Researcher: The target is a bacterial ABC-three component systems C-terminal domain-containing protein.

Target sequence: MIKKFKQFIFGKNNKSAGRDLIDVEKTYNFDPHPIRFYEEDIKETILCFSEEVEELGNVIEETDDFYRPHIEEKNEINNLSKRCFKFIQENSLNYFHKIDDFLYDRRNEEYLRKYLNTANELNNKIICNRTEFEYFEQIFDALYTYVVEENDHNLKFEKDLIWIFLHYMYYKCDIGEKYDKTT

Starting minibinder: SAAEELLDLLEQKRDADDPDEAERLDQEFSRRFSEFMDAASPAERDRFIRLYDEKVPVVHDFYRAYFARR

Predicted starting complex, target first:
Amino acid sequence: MIKKFKQFIFGKNNKSAGRDLIDVEKTYNFDPHPIRFYEEDIKETILCFSEEVEELGNVIEETDDFYRPHIEEKNEINNLSKRCFKFIQENSLNYFHKIDDFLYDRRNEEYLRKYLNTANELNNKIICNRTEFEYFEQIFDALYTYVVEENDHNLKFEKDLIWIFLHYMYYKCDIGEKYDKTT
Amino acid sequence: SAAEELLDLLEQKRDADDPDEAERLDQEFSRRFSEFMDAASPAERDRFIRLYDEKVPVVHDFYRAYFARR
Repeated sequence: MIKKFKQFIFGKNNKSAGRDLIDVEKTYNFDPHPIRFYEEDIKETILCFSEEVEELGNVIEETDDFYRPHIEEKNEINNLSKRCFKFIQENSLNYFHKIDDFLYDRRNEEYLRKYLNTANELNNKIICNRTEFEYFEQIFDALYTYVVEENDHNLKFEKDLIWIFLHYMYYKCDIGEKYDKTT
Repeated sequence: SAAEELLDLLEQKRDADDPDEAERLDQEFSRRFSEFMDAASPAERDRFIRLYDEKVPVVHDFYRAYFARR
């Protein structure tokens, strides 16, 4: 089984420092229309991400580490720019409660498992490759680009949900660093 | 405060048994959230973010509790 996500990060020019950061509006401001965001769209987005990571039954390690830094501290630890964070607040945060409501619903247990396994695998790849990226939003862009390219425009949901889910995983501390590297 | 009113809307949505009422509350949240973000100072935005974090269970804690029952 080929780890295409890992190959994408290592095998492409993922560092477009400055320009990728400057182009955040071009990436997120595709169309000022309401995003379709039904339960089926959430399911399909989770399935899409799950298919892009290895599906070998990774056991989620039981841990006592449920620490969640305040989001401002997390942004400093991960070097997420203030401009990107403002974009997340304005364009993604509005949808987070829909994802919360879906994942906290016990009827959706299988999707919660897929979400957690996916986030864990993504975070392992992010941590292992963190030095390839200066700003955390470059990782968002690389992941978005990878998912879009691997699906060849055959997505069963709006592309903006890719951004919203990546932002959600980061916000919930399911991806990204939780501790200052100097400690 | 406006941040607390927004979060109250989310609680009302979660408590609604009627799908049409839940959808109405969801649309009201989206509209008022947009107005809030357009008008809010950085400090007011930060307050919403902190309150949102405090009221939403962390997915890992939910997962751990859920699987502990199995």

Modeller: All structures and binding changes here are computed predictions, not measurements.

Researcher: In the first round, is the binder's R14Y variant worse at binding than the start?

Modeller: Yes, it is predicted to be far worse. R14, in helix 1, forms a salt bridge with target D101, which neutral tyrosine cannot replace. That may explain the loss, but the variant cannot be placed reliably on the target.

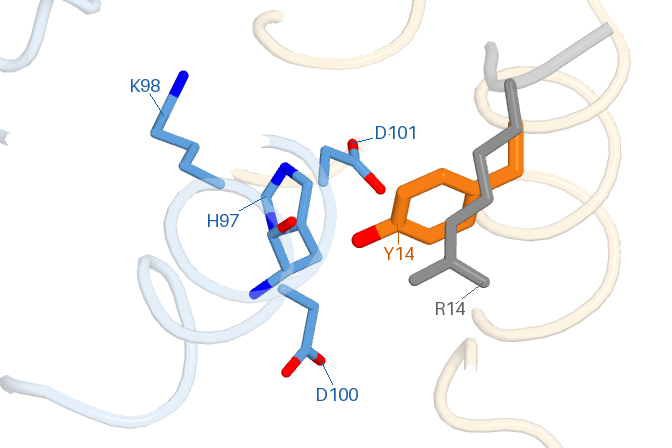
R14Y overlaid on the earlier pose, with the old side chain gray, the new one orange, and target H97, K98, D100 and D101 blue. These views use one predicted model apiece and draw its polar contacts as dashes; a bond that most other predictions lack is treated as absent in the text.

Researcher: Does V59P bind more tightly than the start?

Modeller: Yes, far more tightly in the prediction, and it becomes the working design. Valine lies against target Y115 and L116, whereas proline meets target Y104, and binder Y52 gains a hydrogen bond to target K172. Proline often suits a helix's beginning, so it may steady the start of helix 4.

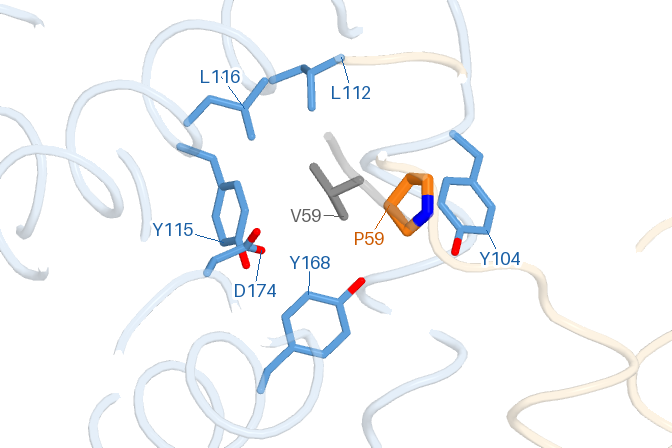
V59P beside target Y104, Y115 and L116.

Researcher: How does R70E change binding?

Modeller: It sharply erodes predicted binding. In the working design, the binder's terminal arginine forms a salt bridge with target E62. Glutamate finds no lasting partner, plausibly because the reversed charge turns attraction into repulsion.

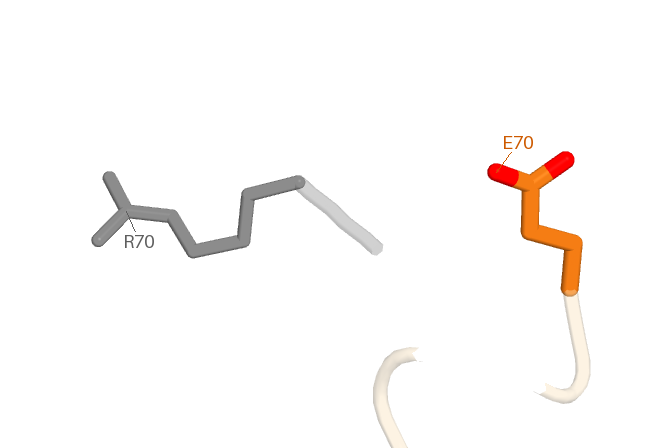
R70E, with the old binder overlaid on the new pose.

Researcher: Would F48A make the complex more or less stable?

Modeller: Much less stable, as modelled. F48, in helix 3, rests against target L93, and alanine loses that hydrophobic contact. Binder Y52 also loses its contact with target F96 and hydrogen bond to target K172, suggesting that the F48 ring supports its surroundings.

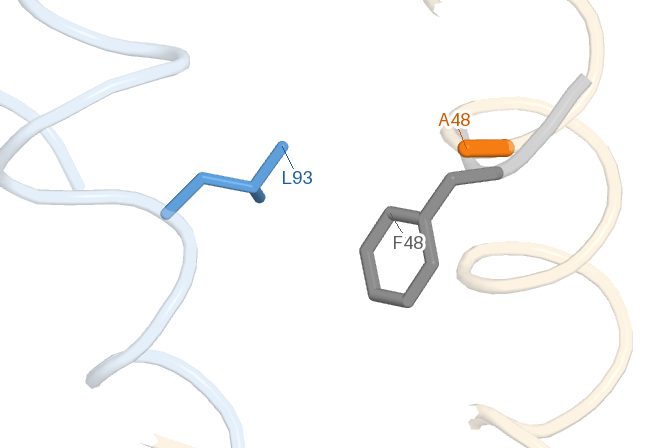
F48A beside target L93.

Researcher: Is P57R/P59D worse at binding than the working design?

Modeller: Yes, it is computed to be worse. Binder P57 only grazes target Y104, while arginine reaches target R68 and H70. Aspartate at 59 still meets Y104, but the binder shifts, losing the salt bridge from R14 and hydrogen bonds from Y52. Removing the prolines may loosen this turn, though neither substitution can be blamed individually.

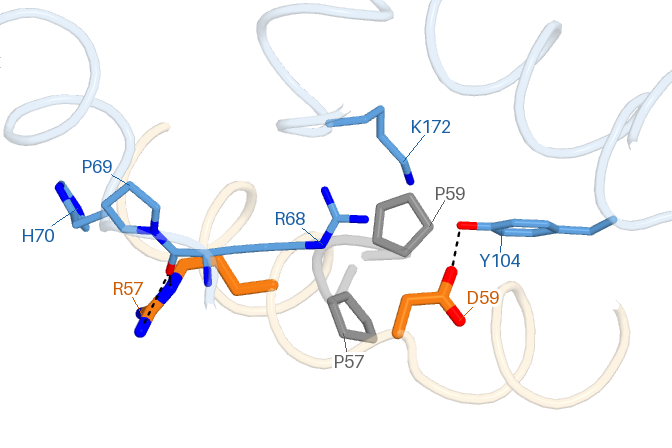
P57R/P59D near target R68, H70 and Y104, with the old binder overlaid on the new pose.

Researcher: Does I49L bind more tightly?

Modeller: Yes, predicted binding is tighter, and the substitution is kept. In helix 3, isoleucine touches target F85 and Q89. Leucine retains F85 and trades polar Q89 for target L93 and Y171, so its branching probably fits this hydrophobic patch better.

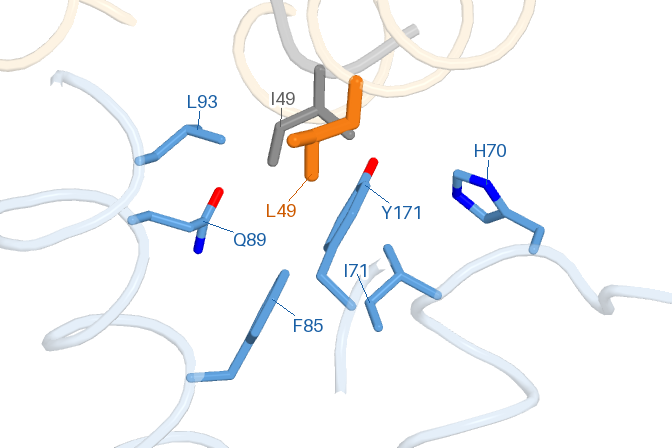
I49L among target F85, Q89, L93 and Y171.

Researcher: What does S30T/V56Y do to binding?

Modeller: It boosts modelled binding, and both substitutions join the working design. Serine and threonine at 30, in helix 2, each just brush target N94. In the binder's loop, tyrosine keeps valine's contact with target D100 and adds target Y104. That aromatic contact is a plausible cause, but this round does not separate the two changes.

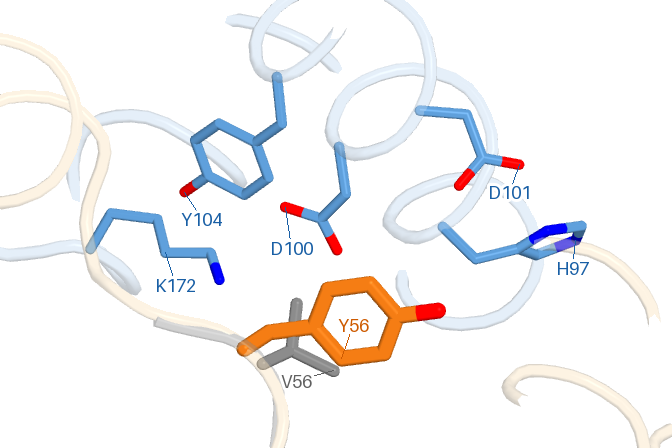
V56Y near target D100 and Y104.

Researcher: With V58D/Y66E, would the complex be more or less stable?

Modeller: About equally stable by prediction, so the pair is not kept. Loop residue V58 touches target R68 and K172, and Y66, in helix 4, leans on target R106. The new acids form salt bridges with R68 and R106 respectively, perhaps only offsetting lost packing and the cost of shedding water.

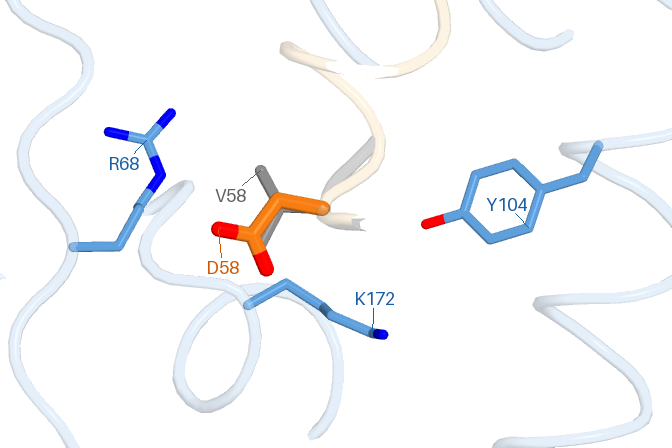
V58D near target R68, Y104 and K172.

Researcher: Is L49I worse at binding than the working design?

Modeller: Yes, predicted binding is worse, so leucine stays. Isoleucine returns to target F85 and Q89, giving up L93 and Y171. This mirrors the earlier round and suggests that shape matters here even between side chains of equal size.

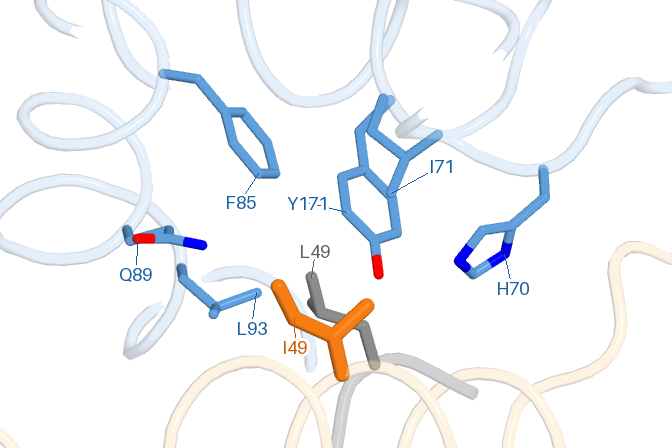
L49I among target F85, Q89, L93 and Y171.

Researcher: Does Y63M bind more tightly?

Modeller: No, binding is expected to be weaker. From helix 4, tyrosine spans target I60, L112, R113 and L116, while methionine meets only E109 and L112. A narrow, flexible chain seems to cover this surface less well than a ring.

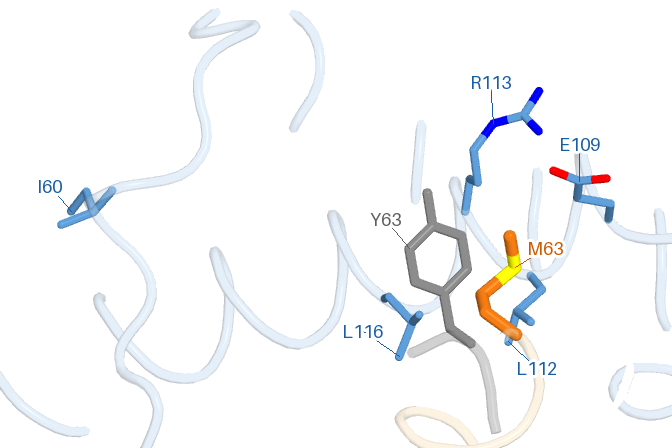
Y63M near target I60, E109, L112, R113 and L116.

Researcher: How does R50K affect binding?

Modeller: It weakens computed binding. The helix 3 arginine lies against target H70, but lysine makes no persistent contact. Both are positive, so arginine's reach and flat guanidinium group probably make the difference.

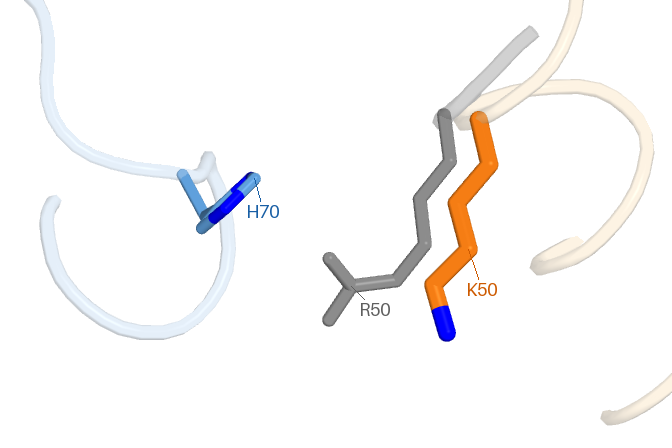
R50K beside target H70.

Researcher: Would Y66D leave the complex more or less stable?

Modeller: Less stable, in the prediction. Tyrosine's contact with target R106 disappears, and aspartate settles on no partner. Glutamate reaches R106 in V58D/Y66E, so aspartate may simply be too short.

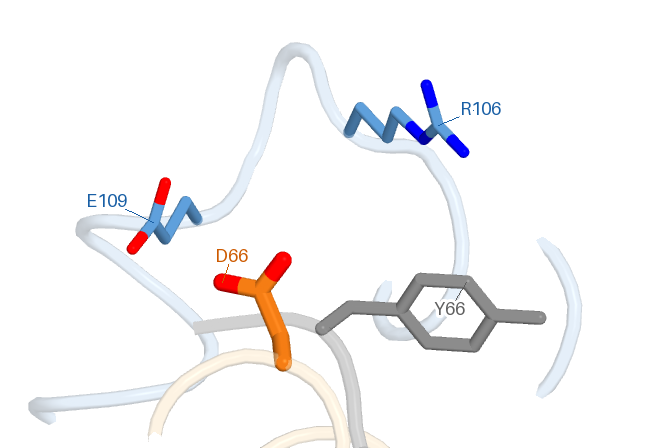
Y66D near target R106 and E109.

Researcher: Is H60N/Y66E worse at binding?

Modeller: Yes, far worse as modelled. H60, in helix 4, lightly touches target I60, E61, T63, R68, L116 and D174, while binder Y66 meets target R106. The variant has no dependable placement, so its contacts cannot explain the result. Y66E is tolerated alongside V58D, which casts suspicion on H60N without isolating it.

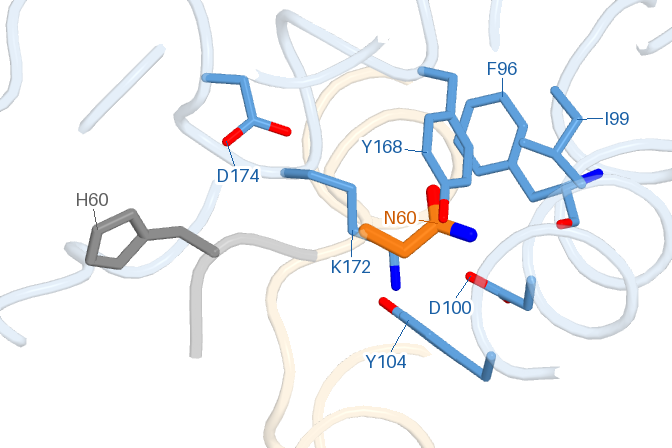
H60N overlaid on the earlier pose, near target Y168, K172 and D174.

Researcher: Does D53M bind more tightly?

Modeller: No, predicted binding is far weaker. The helix 3 aspartate hydrogen-bonds to target Y171, whereas methionine touches target K172 instead. Neighbouring binder Y52 loses its hold on both, suggesting that the short polar side chain helps organise this patch.

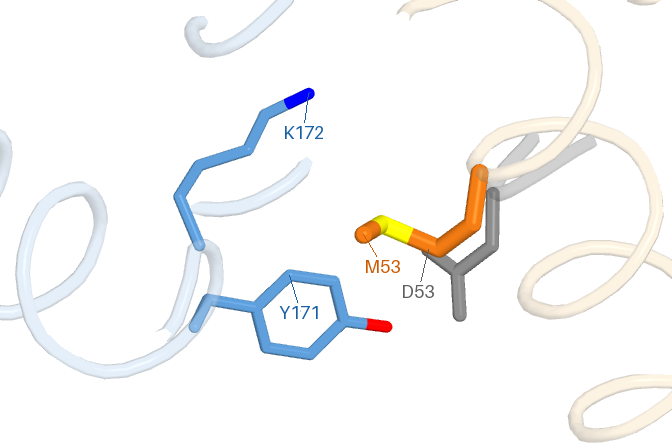
D53M beside target Y171 and K172.

Researcher: If F48I goes in, is the complex more or less stable?

Modeller: It is computed to be much less stable. Isoleucine, like alanine, fails to keep phenylalanine's contact with target L93. Hydrophobicity alone appears insufficient without the ring's reach and shape.

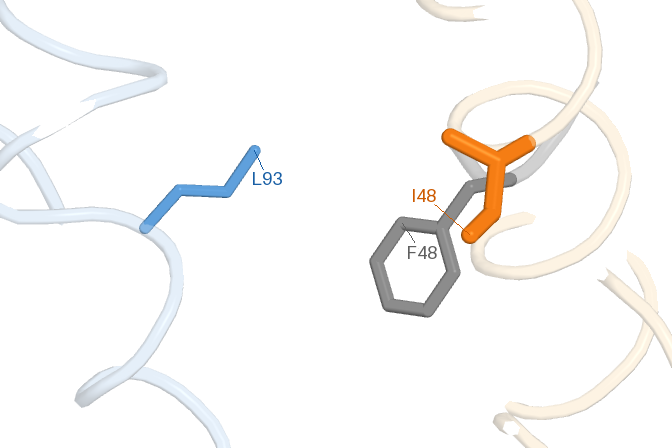
F48I beside target L93.

Researcher: Which design is best overall?

Modeller: The one carrying S30T/I49L/V56Y/V59P, predicted to bind far better than the start, with a confidently modelled interface.

Final sequence: SAAEELLDLLEQKRDADDPDEAERLDQEFTRRFSEFMDAASPAERDRFLRLYDEKYPVPHDFYRAYFARR

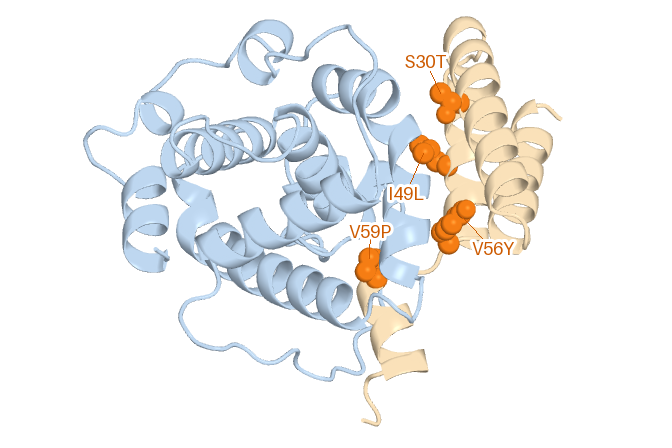
The whole final complex, with the target pale blue, the binder pale orange and side chains that differ from the start as orange spheres.

Researcher: What does this target want from a binder?

Modeller: On binder helix 3, the predictions favor phenylalanine at 48 against target L93, and leucine at 49 against target F85, L93 and Y171. Beside these, they favor arginine at 50 on target H70 and aspartate at 53 bonding to Y171, with binder Y52 holding target D100 and K172.

Further along the binder, they favor proline at 59 and probably tyrosine at 56, both against target Y104. Tyrosine also suits 63, over target L112 and L116, and 66, against target R106.

They argue against smaller side chains at 48, isoleucine at 49, lysine at 50, methionine at 53 or 63, and aspartate at 66. They also favor keeping binder R14 and R70 and, less certainly, P57 and H60. Preserving charge or hydrophobicity seems not to be enough when a side chain's shape no longer fits.